# Designing a minibinder against a Nudix hydrolase

The target is a Nudix hydrolase domain-containing protein from Actinomycetes.

Target sequence: MNALPLREAARAVVLDAHQRVLLLCYEESDGFWATPGGSLEPGEDHLAALLRELGEELGIEERDVELGAQLAERSSKHAVGGHEVCQVERYYLARFAPEDIDTSHASQSDNIRCYRWWTLHELQTTHATIYPVGLGDLITSILSSGPPRRPVVLG

Starting minibinder: SAAEKYAKEFVERIKAGEDANEVFNELRGKMTKGEFKRFKMVAKELIHGDKQARKIILEARKAGNPKYSEEFREFMEEVMPYLYLMR

In silico complex, binder last:
């Protein structure tokens, strides 16, 4: 048996009406910016986990979120509890208005310092670390050709 | 294992106030390539579970001291996506 335990997560590529993408920062400076979302809890499917995470991180209500297609998948290996796991993350298109964010109702326990709406140009020219790798190219493709018929495999 | 022992030592010494780059490089010198790969894996997990260790590493990364070794800089850059994956 060569299979590693599987850990799953759902992440969102959130686009607004101005084609900006929402990224979260886990430190105060231009350190590390990443798509919102998180790990599935027992009994959740990916979309349920994503809606829960968006509510926890941004205080956004489910009814205000327009969920779209799965855009991409990314996998990696890392240690959890002393055991190596394979983590598979699914990235979904999501839309909501910037004014629907309400951090006063966010219940996130520890890790969001700020959020920012990024233009594609800013993503392409920033010196900051943007996660996942390949996000800019993915968004470029979505804006020119729409969501892919099959999820893109990110590196 | 030796790698696990060194990873615990690394975290303990930086929390005690020793310079992270110096401790990292000292311990690196005591390990084979295989032990070092395991050391980094275990160290990232220990850092994830320890708020003080996380703060120390994030501050070191932000400081960006030009005297940091290449391997230590690479390690700090590996910590960032690991913390995100563990969400």
């Amino acid at each position: 048996m060569n299979a590693l335990p599987l850990r799953e997560a759902a992440r969102a590529v959130v686009l607004d009406a101005h084609q900006r993408v929402l990224l979260l920062c886990y430190e105060e400076s231009d350190g590390f910016w990443a798509t919102p979302g998180g790990s599935l809890e027992p009994g959740e499917d990916h979309l349920a986990a994503l809606l829960r995470e968006l509510g926890e991180e941004l205080g956004i209500e489910e009814r205000d979120v327009e969920l779209g297609a799965q855009l991409a998948e990314r996998s990696s290996k890392h240690a959890v509890g002393g055991h190596e796991v394979c983590q598979v993350e699914r990235y979904y298109l999501a839309r909501f208005a910037p004014e629907d964010i309400d951090t006063s109702h966010a219940s996130q326990s520890d890790n969001i310092r700020c959020y920012r709406w990024w233009t594609l140009h800013e993503l392409q020219t920033t010196h900051a670390t943007i996660y996942p790798v390949g996000l800019g190219d993915l968004i470029t493709s979505i804006l020119s050709s729409g969501p892919p018929r099959r999820p893109v495999v990110l590196g | 294992s030796a790698a696990e022992k060194y990873a615990k030592e690394f975290v303990e010494r930086i929390k005690a106030g020793e310079d992270a780059n110096e401790v990292f490089n000292e311990l690196r010198g005591k390990m084979t390539k295989g032990e070092f790969k395991r050391f980094k894996m275990v160290a990232k997990e220990l850092i994830h579970g320890d708020k003080q260790a996380r703060k120390i590493i994030l501050e070191a990364r932000k400081a960006g001291n030009p005297k940091y070794s290449e391997e230590f800089r690479e390690f700090m850059e590996e910590v960032m996506p690991y913390l995100y994956l563990m969400r």

Every structure here is computed, and every verdict on binding is inferred from those structures rather than measured.

## Round 1: P81E

Problem: Binder P81, in helix 5, rests against target F32 and Y131. Where does the P81E variant land relative to the starting design?

Solution: Far above it in predicted binding, and it becomes the incumbent, the design to beat. E81 forms a salt bridge with target R74, stays against Y131 and hydrogen-bonds to it through the backbone. Binder R54 and R61 also gain salt bridges to target E27 and D30, although binder Y84 and R87 give up some contacts. The new charge pairs probably outweigh those losses.

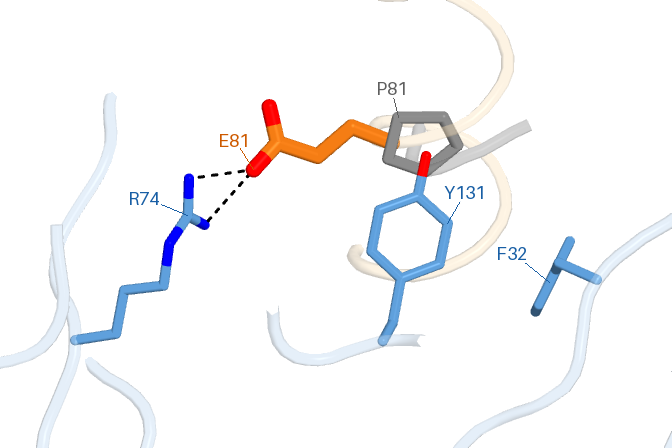
P81E beside target F32, R74 and Y131, with the old side chain gray, the new one orange and target residues blue. Dashes in these pictures mark polar contacts in a single prediction; the discussion ignores those that don't recur across predictions.

## Round 2: E59D and Y84H

Problem: Binder E59, in helix 4, grazes target S29. Binder Y84, in helix 5, hydrogen-bonds to target R11, T35 and Y91 and lies against R11, F32, A34 and Y131. Is there any binding benefit from E59D with Y84H?

Solution: Yes, a predicted benefit, and both carry forward. The shorter D59 hydrogen-bonds to target S29. H84 stays against target R11, F32 and Y131 but loses A34 and the tyrosine's hydrogen bonds. A better-placed carboxylate or a smaller ring could be responsible, but neither substitution is tested alone.

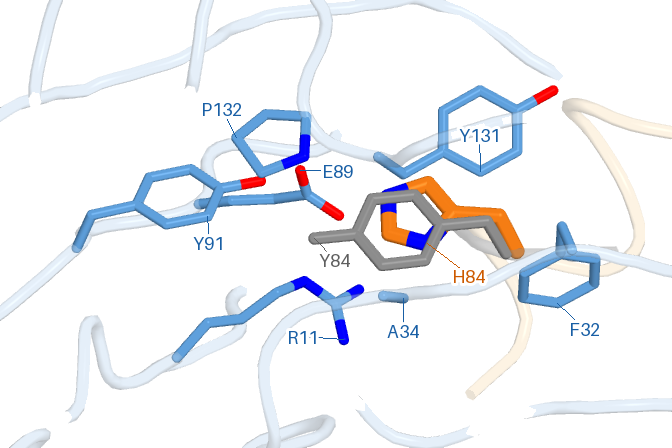
Y84H among target R11, F32, A34, Y91 and Y131.

## Round 3: H84F

Problem: Binder H84 now sits against target R11, F32 and Y131. How does H84F stack up against the incumbent on binding?

Solution: Roughly level in the prediction, so H84 stays. F84 keeps those neighbours and adds target A34, while binder R87 gains a salt bridge to target E57. The site seems to accept either ring, with no special need for histidine's polar atoms.

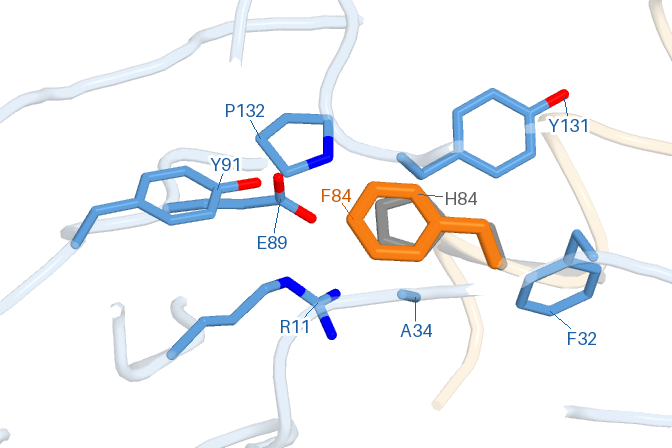
H84F among target R11, F32, A34 and Y131.

## Round 4: K51E

Problem: Binder K51, in helix 4, has no lasting contact with the target. How would you characterise the effect of K51E on binding?

Solution: Neutral: modelled binding is essentially unaltered, and K51 stays. E51 finds no steady partner either, which likely explains why reversing the charge matters so little.

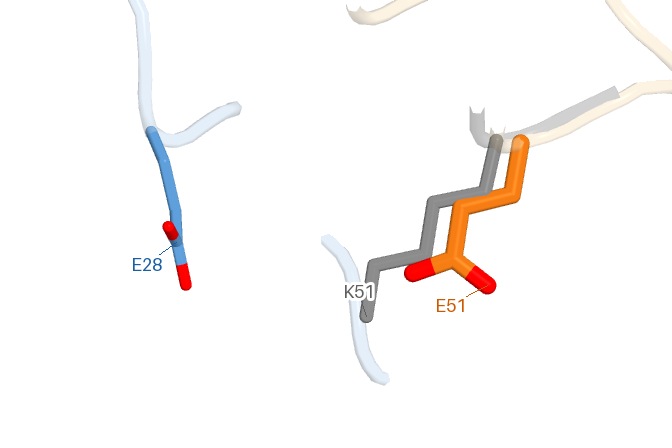
K51E shown with target E28.

## Round 5: L85H

Problem: Binder L85, in helix 5, leans on target H78 and Q87, and its backbone hydrogen-bonds to R7 and Q87. A colleague asks how L85H compares with the incumbent. What is your opinion?

Solution: It is predicted to bind far more poorly, so L85 stays. H85 keeps the backbone bonds and adds a hydrogen bond to target R74, but its side chain no longer fits against Q87. Binder H84 also loses its packing against target R11. The new polar bond apparently cannot replace leucine's hydrophobic fit.

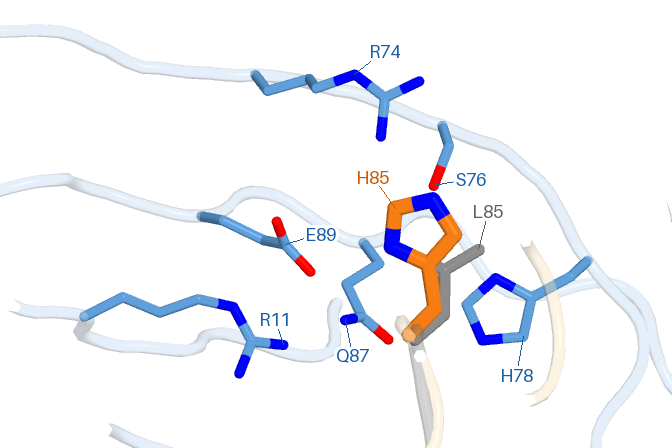
L85H near target R11, R74, H78 and Q87.

## Round 6: R54E

Problem: Binder R54, in helix 4, forms a salt bridge with target E27. Would you rate R54E as positive, negative or null for affinity?

Solution: Negative, most likely: predicted binding falls, and R54 stays. E54 puts a negative charge beside target E27, and binder K62, M80 and L83 lose packing against target D30, T129 and E27, respectively. Unlike the reversal at binder position 51, this one turns an attraction into a repulsion, the probable cause.

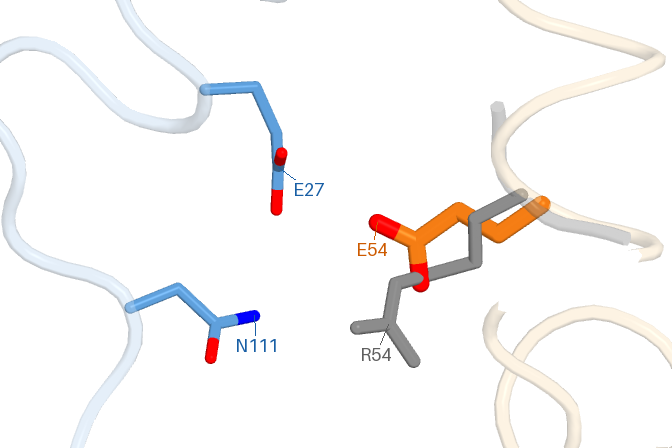
R54E beside target E27 and N111.

## Round 7: M80P

Problem: Binder M80, in helix 5, touches target G31, F32 and T129. Where does M80P land relative to the incumbent?

Solution: Above it in computed binding, making it the new incumbent. P80 touches only target F32, but binder L58 now meets target G31, binder R61 hydrogen-bonds to that glycine's backbone, and the backbone of binder H84 bonds to target R11. Proline may stiffen the local backbone, or its compactness may let helix 4 settle closer.

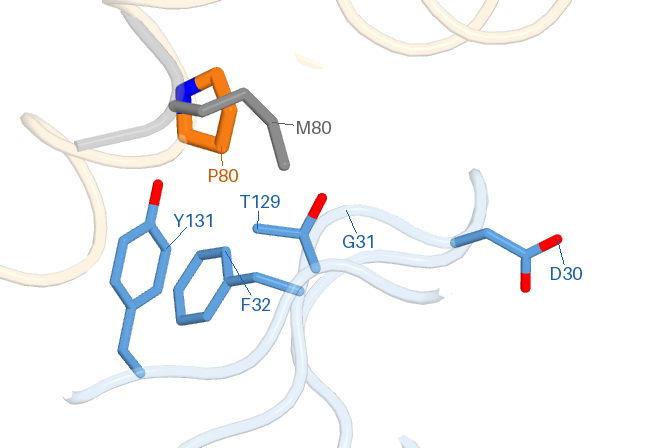
M80P near target G31, F32, T129 and Y131.

## Round 8: H48E and L58R

Problem: Binder H48, in helix 3, has no stable target partner, while binder L58, in helix 4, lies against target E27 and G31. Does H48E with L58R bring any binding benefit?

Solution: None. The pair is a large predicted liability and is dropped. The variant has no reliable placement on the target, so contacts cannot explain the result. Arginine may fit poorly in leucine's place despite the nearby acids, but H48E could also contribute.

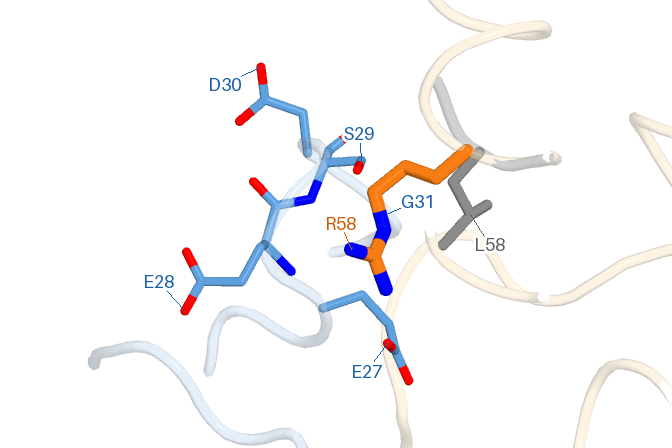
L58R, with the variant overlaid on the earlier design's pose, near target E27, S29, D30 and G31.

## Round 9: L58V

Problem: Binder L58 still spans target E27 and G31. How does L58V stack up against the incumbent?

Solution: Far behind it in predicted binding, so L58 stays. V58 reaches only target G31. Binder D59 and R61 lose their hydrogen bonds to target S29 and G31, and binder K51 comes near the like charge of target R113. Valine, shorter and less suited to helices, probably fails to seat helix 4 against this target loop.

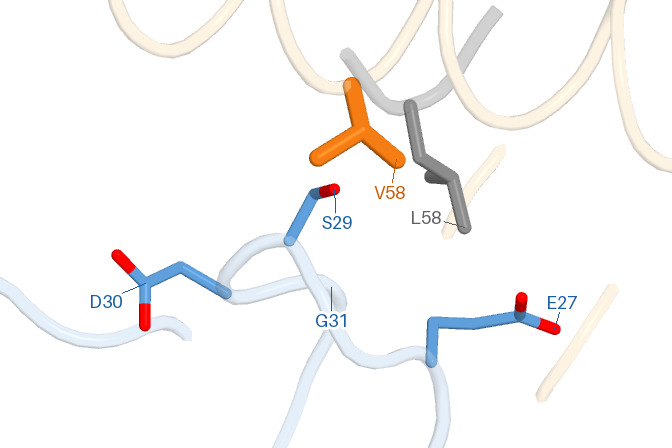
L58V beside target E27, S29, D30 and G31.

## Round 10: R87P

Problem: Binder R87 ends the chain in a loop. It forms a salt bridge with target E57, hydrogen-bonds to Y26, T35, G37 and S39, and lies against Y26 and F32, near the like-charged R11. How would you characterise the effect of R87P?

Solution: Unfavourable: modelled binding suffers greatly, and R87 stays. No dependable bound structure emerges. Proline lacks arginine's reach, charge and hydrogen-bond donors, so it plausibly cannot sustain this network.

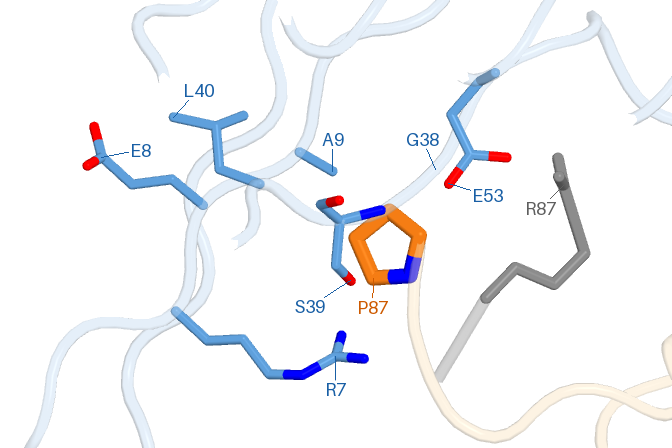
R87P, superimposed on the earlier design's pose, near target R7, G38, S39 and E53.

## Round 11: R87E

Problem: Binder R87 has both a basic neighbour, target R11, and an acidic partner, target E57. Your colleague wonders whether R87E binds more strongly or more poorly than the incumbent. What do you say?

Solution: Far more poorly, by prediction, and it is discarded. With no trustworthy placement, there are no new contacts to read. Any attraction to target R11 seemingly cannot repay the loss of arginine's salt bridge and side-chain hydrogen bonds.

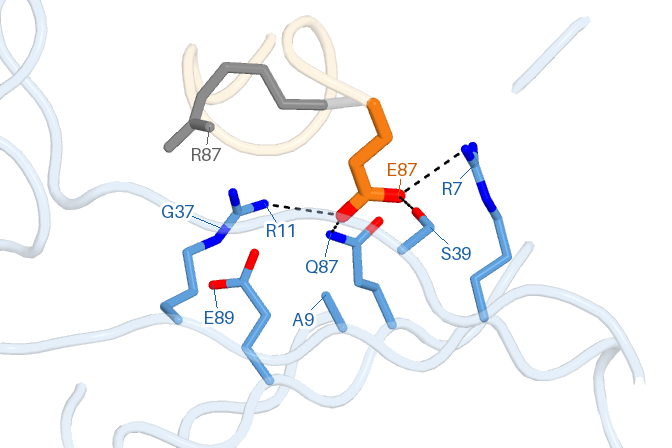
R87E shown with target R7, R11, G37 and S39.

## Round 12: L83Y and H84V

Problem: In helix 5, binder L83 touches target E27 and F32, and binder H84 touches target R11, F32 and Y131. Is L83Y with H84V positive, negative or null for affinity?

Solution: Negative, most likely, as computed, and neither is kept. Y83 meets target Y26 and F32. V84 keeps its backbone bond to target R11 but packs against F32, A34 and Y131. Binder R54 loses its salt bridge to target E27, and binder L58 parts from target E27 and G31. This loosening of helix 4 may explain the decline, though neither substitution can be singled out.

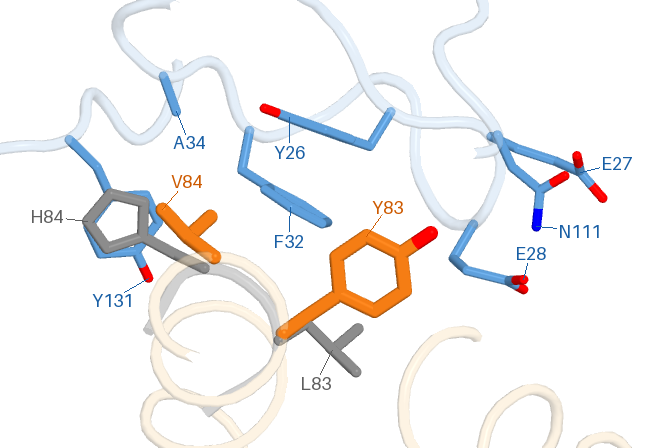
L83Y and H84V among target Y26, E27, F32, A34 and Y131.

## Round 13: E45R and L58V

Problem: Binder E45, in helix 3, hydrogen-bonds to the backbone of target V80, G81 and G82, and binder L58 touches target E27 and G31. Where does E45R with L58V land relative to the incumbent?

Solution: Far below it in predicted binding, so the incumbent stands. No convincing bound arrangement appears. Arginine cannot accept hydrogen bonds as glutamate does, but L58V alone already carries a large penalty, so the cost of E45R is unknown.

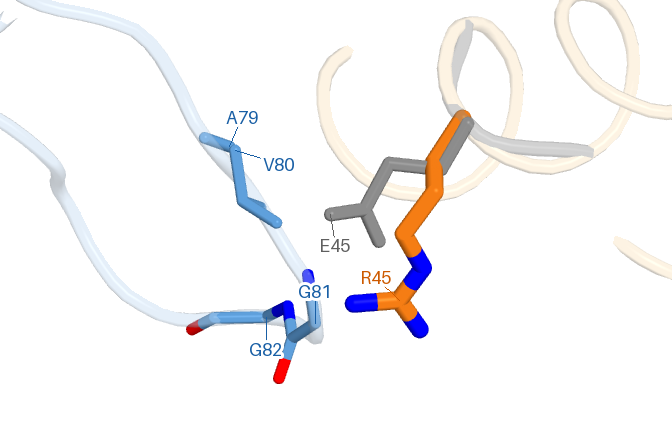
E45R, with the variant overlaid on the earlier design's pose, beside target A79, V80, G81 and G82.

## Round 14: R87F

Problem: Besides its polar bonds, binder R87 contacts the aromatic target residues Y26 and F32. Is there any binding benefit from R87F?

Solution: None. It is a severe liability in the prediction, and R87 remains. The variant's position on the target is uncertain. Taken with proline and glutamate, this suggests that the site needs arginine's charge and hydrogen bonding, which hydrophobic bulk cannot supply.

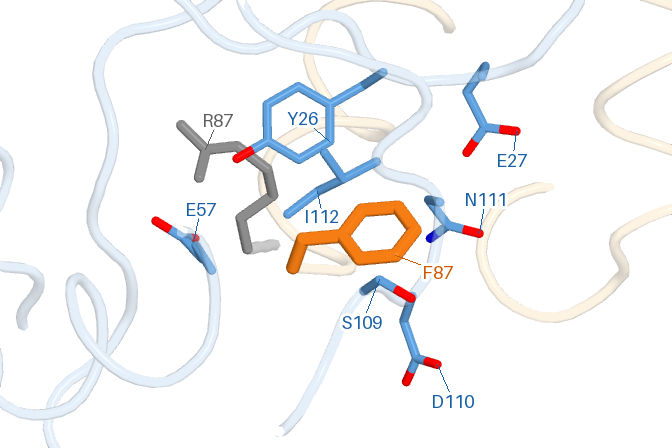
R87F, superimposed on the earlier design's pose, near target Y26, E27, E57 and N111.

## Round 15: K62Y

Problem: Binder K62, in helix 4, lies against target D30 and forms a salt bridge with it. How does K62Y stack up against the incumbent?

Solution: Far behind it in modelled binding, so K62 stays. The complex is too uncertain to show new contacts. Tyrosine removes the charge pairing and may also crowd the target loop.

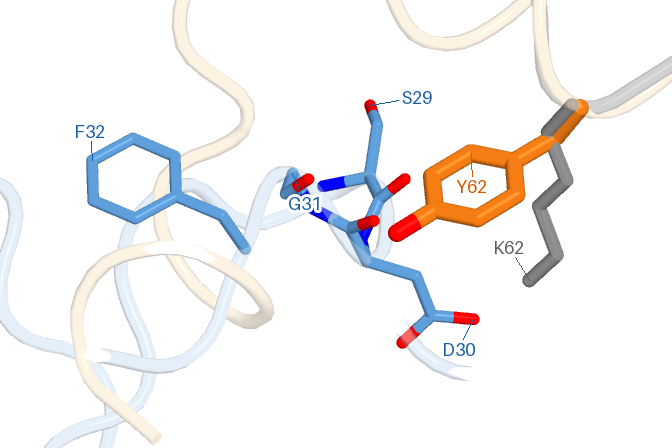
K62Y, overlaid on the earlier design's pose, beside target S29, D30, G31 and F32.

## Round 16: K55H and M86K

Problem: Binder K55, in helix 4, brushes target S29. Binder M86, in helix 5, rests on target R7 and V80, with a backbone hydrogen bond to R7. How would you characterise the effect of K55H with M86K?

Solution: Unfavourable: predicted binding suffers heavily, and both are dropped. No reliable placement emerges. Lysine beside target R7 and V80 could bring repulsion and poorer hydrophobic packing, but its effect cannot be separated from that of K55H.

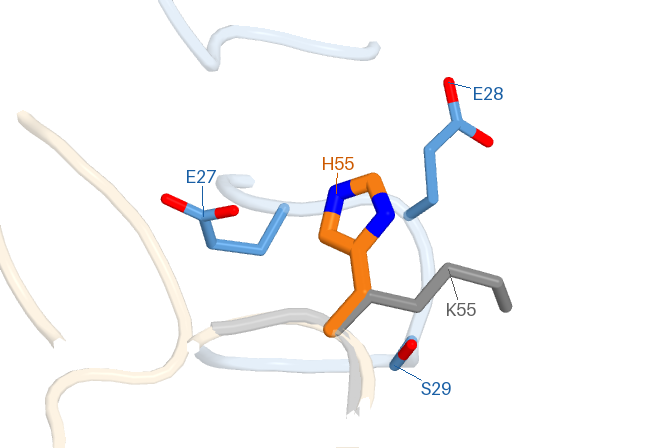
K55H, with the variant superimposed on the earlier design's pose, near target E27, E28 and S29.

## What this target wants

The best design is the incumbent from round 7. It carries E59D, M80P, P81E and Y84H, and is predicted to bind far better than the start, with a confidently modelled interface.

Final sequence: SAAEKYAKEFVERIKAGEDANEVFNELRGKMTKGEFKRFKMVAKELIHGDKQARKIILDARKAGNPKYSEEFREFMEEVPEYLHLMR

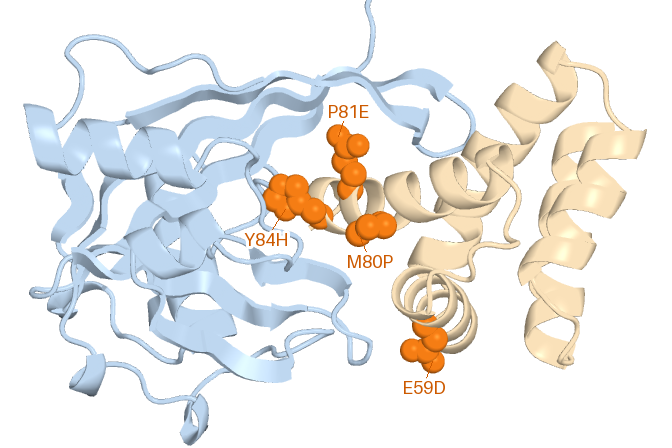
The whole final complex, with the target pale blue, the binder pale orange and the side chains that differ from the start as orange spheres.

In binder helix 5 and its tail, the predictions favour proline at 80, glutamate at 81 to pair with target R74, and a ring such as histidine or phenylalanine at 84. Leucine suits 85, and arginine at 87 reaches target E57 and the nearby backbone. Binder L83 and M86 add hydrophobic packing, though neither is tested alone.

In helix 4, the predictions favour side chains that complement the target's acidic loop: positive charges at 54 and 62 for target E27 and D30, and leucine at 58. Binder D59 bonds to target S29, and E45 in helix 3 holds the target backbone from V80 to G82, but their individual worth is unresolved. Binder position 51 tolerates either charge.

The predictions argue against an acid facing target E27, valine at binder position 58, tyrosine at 62, histidine at 85, and proline, glutamate or phenylalanine at 87.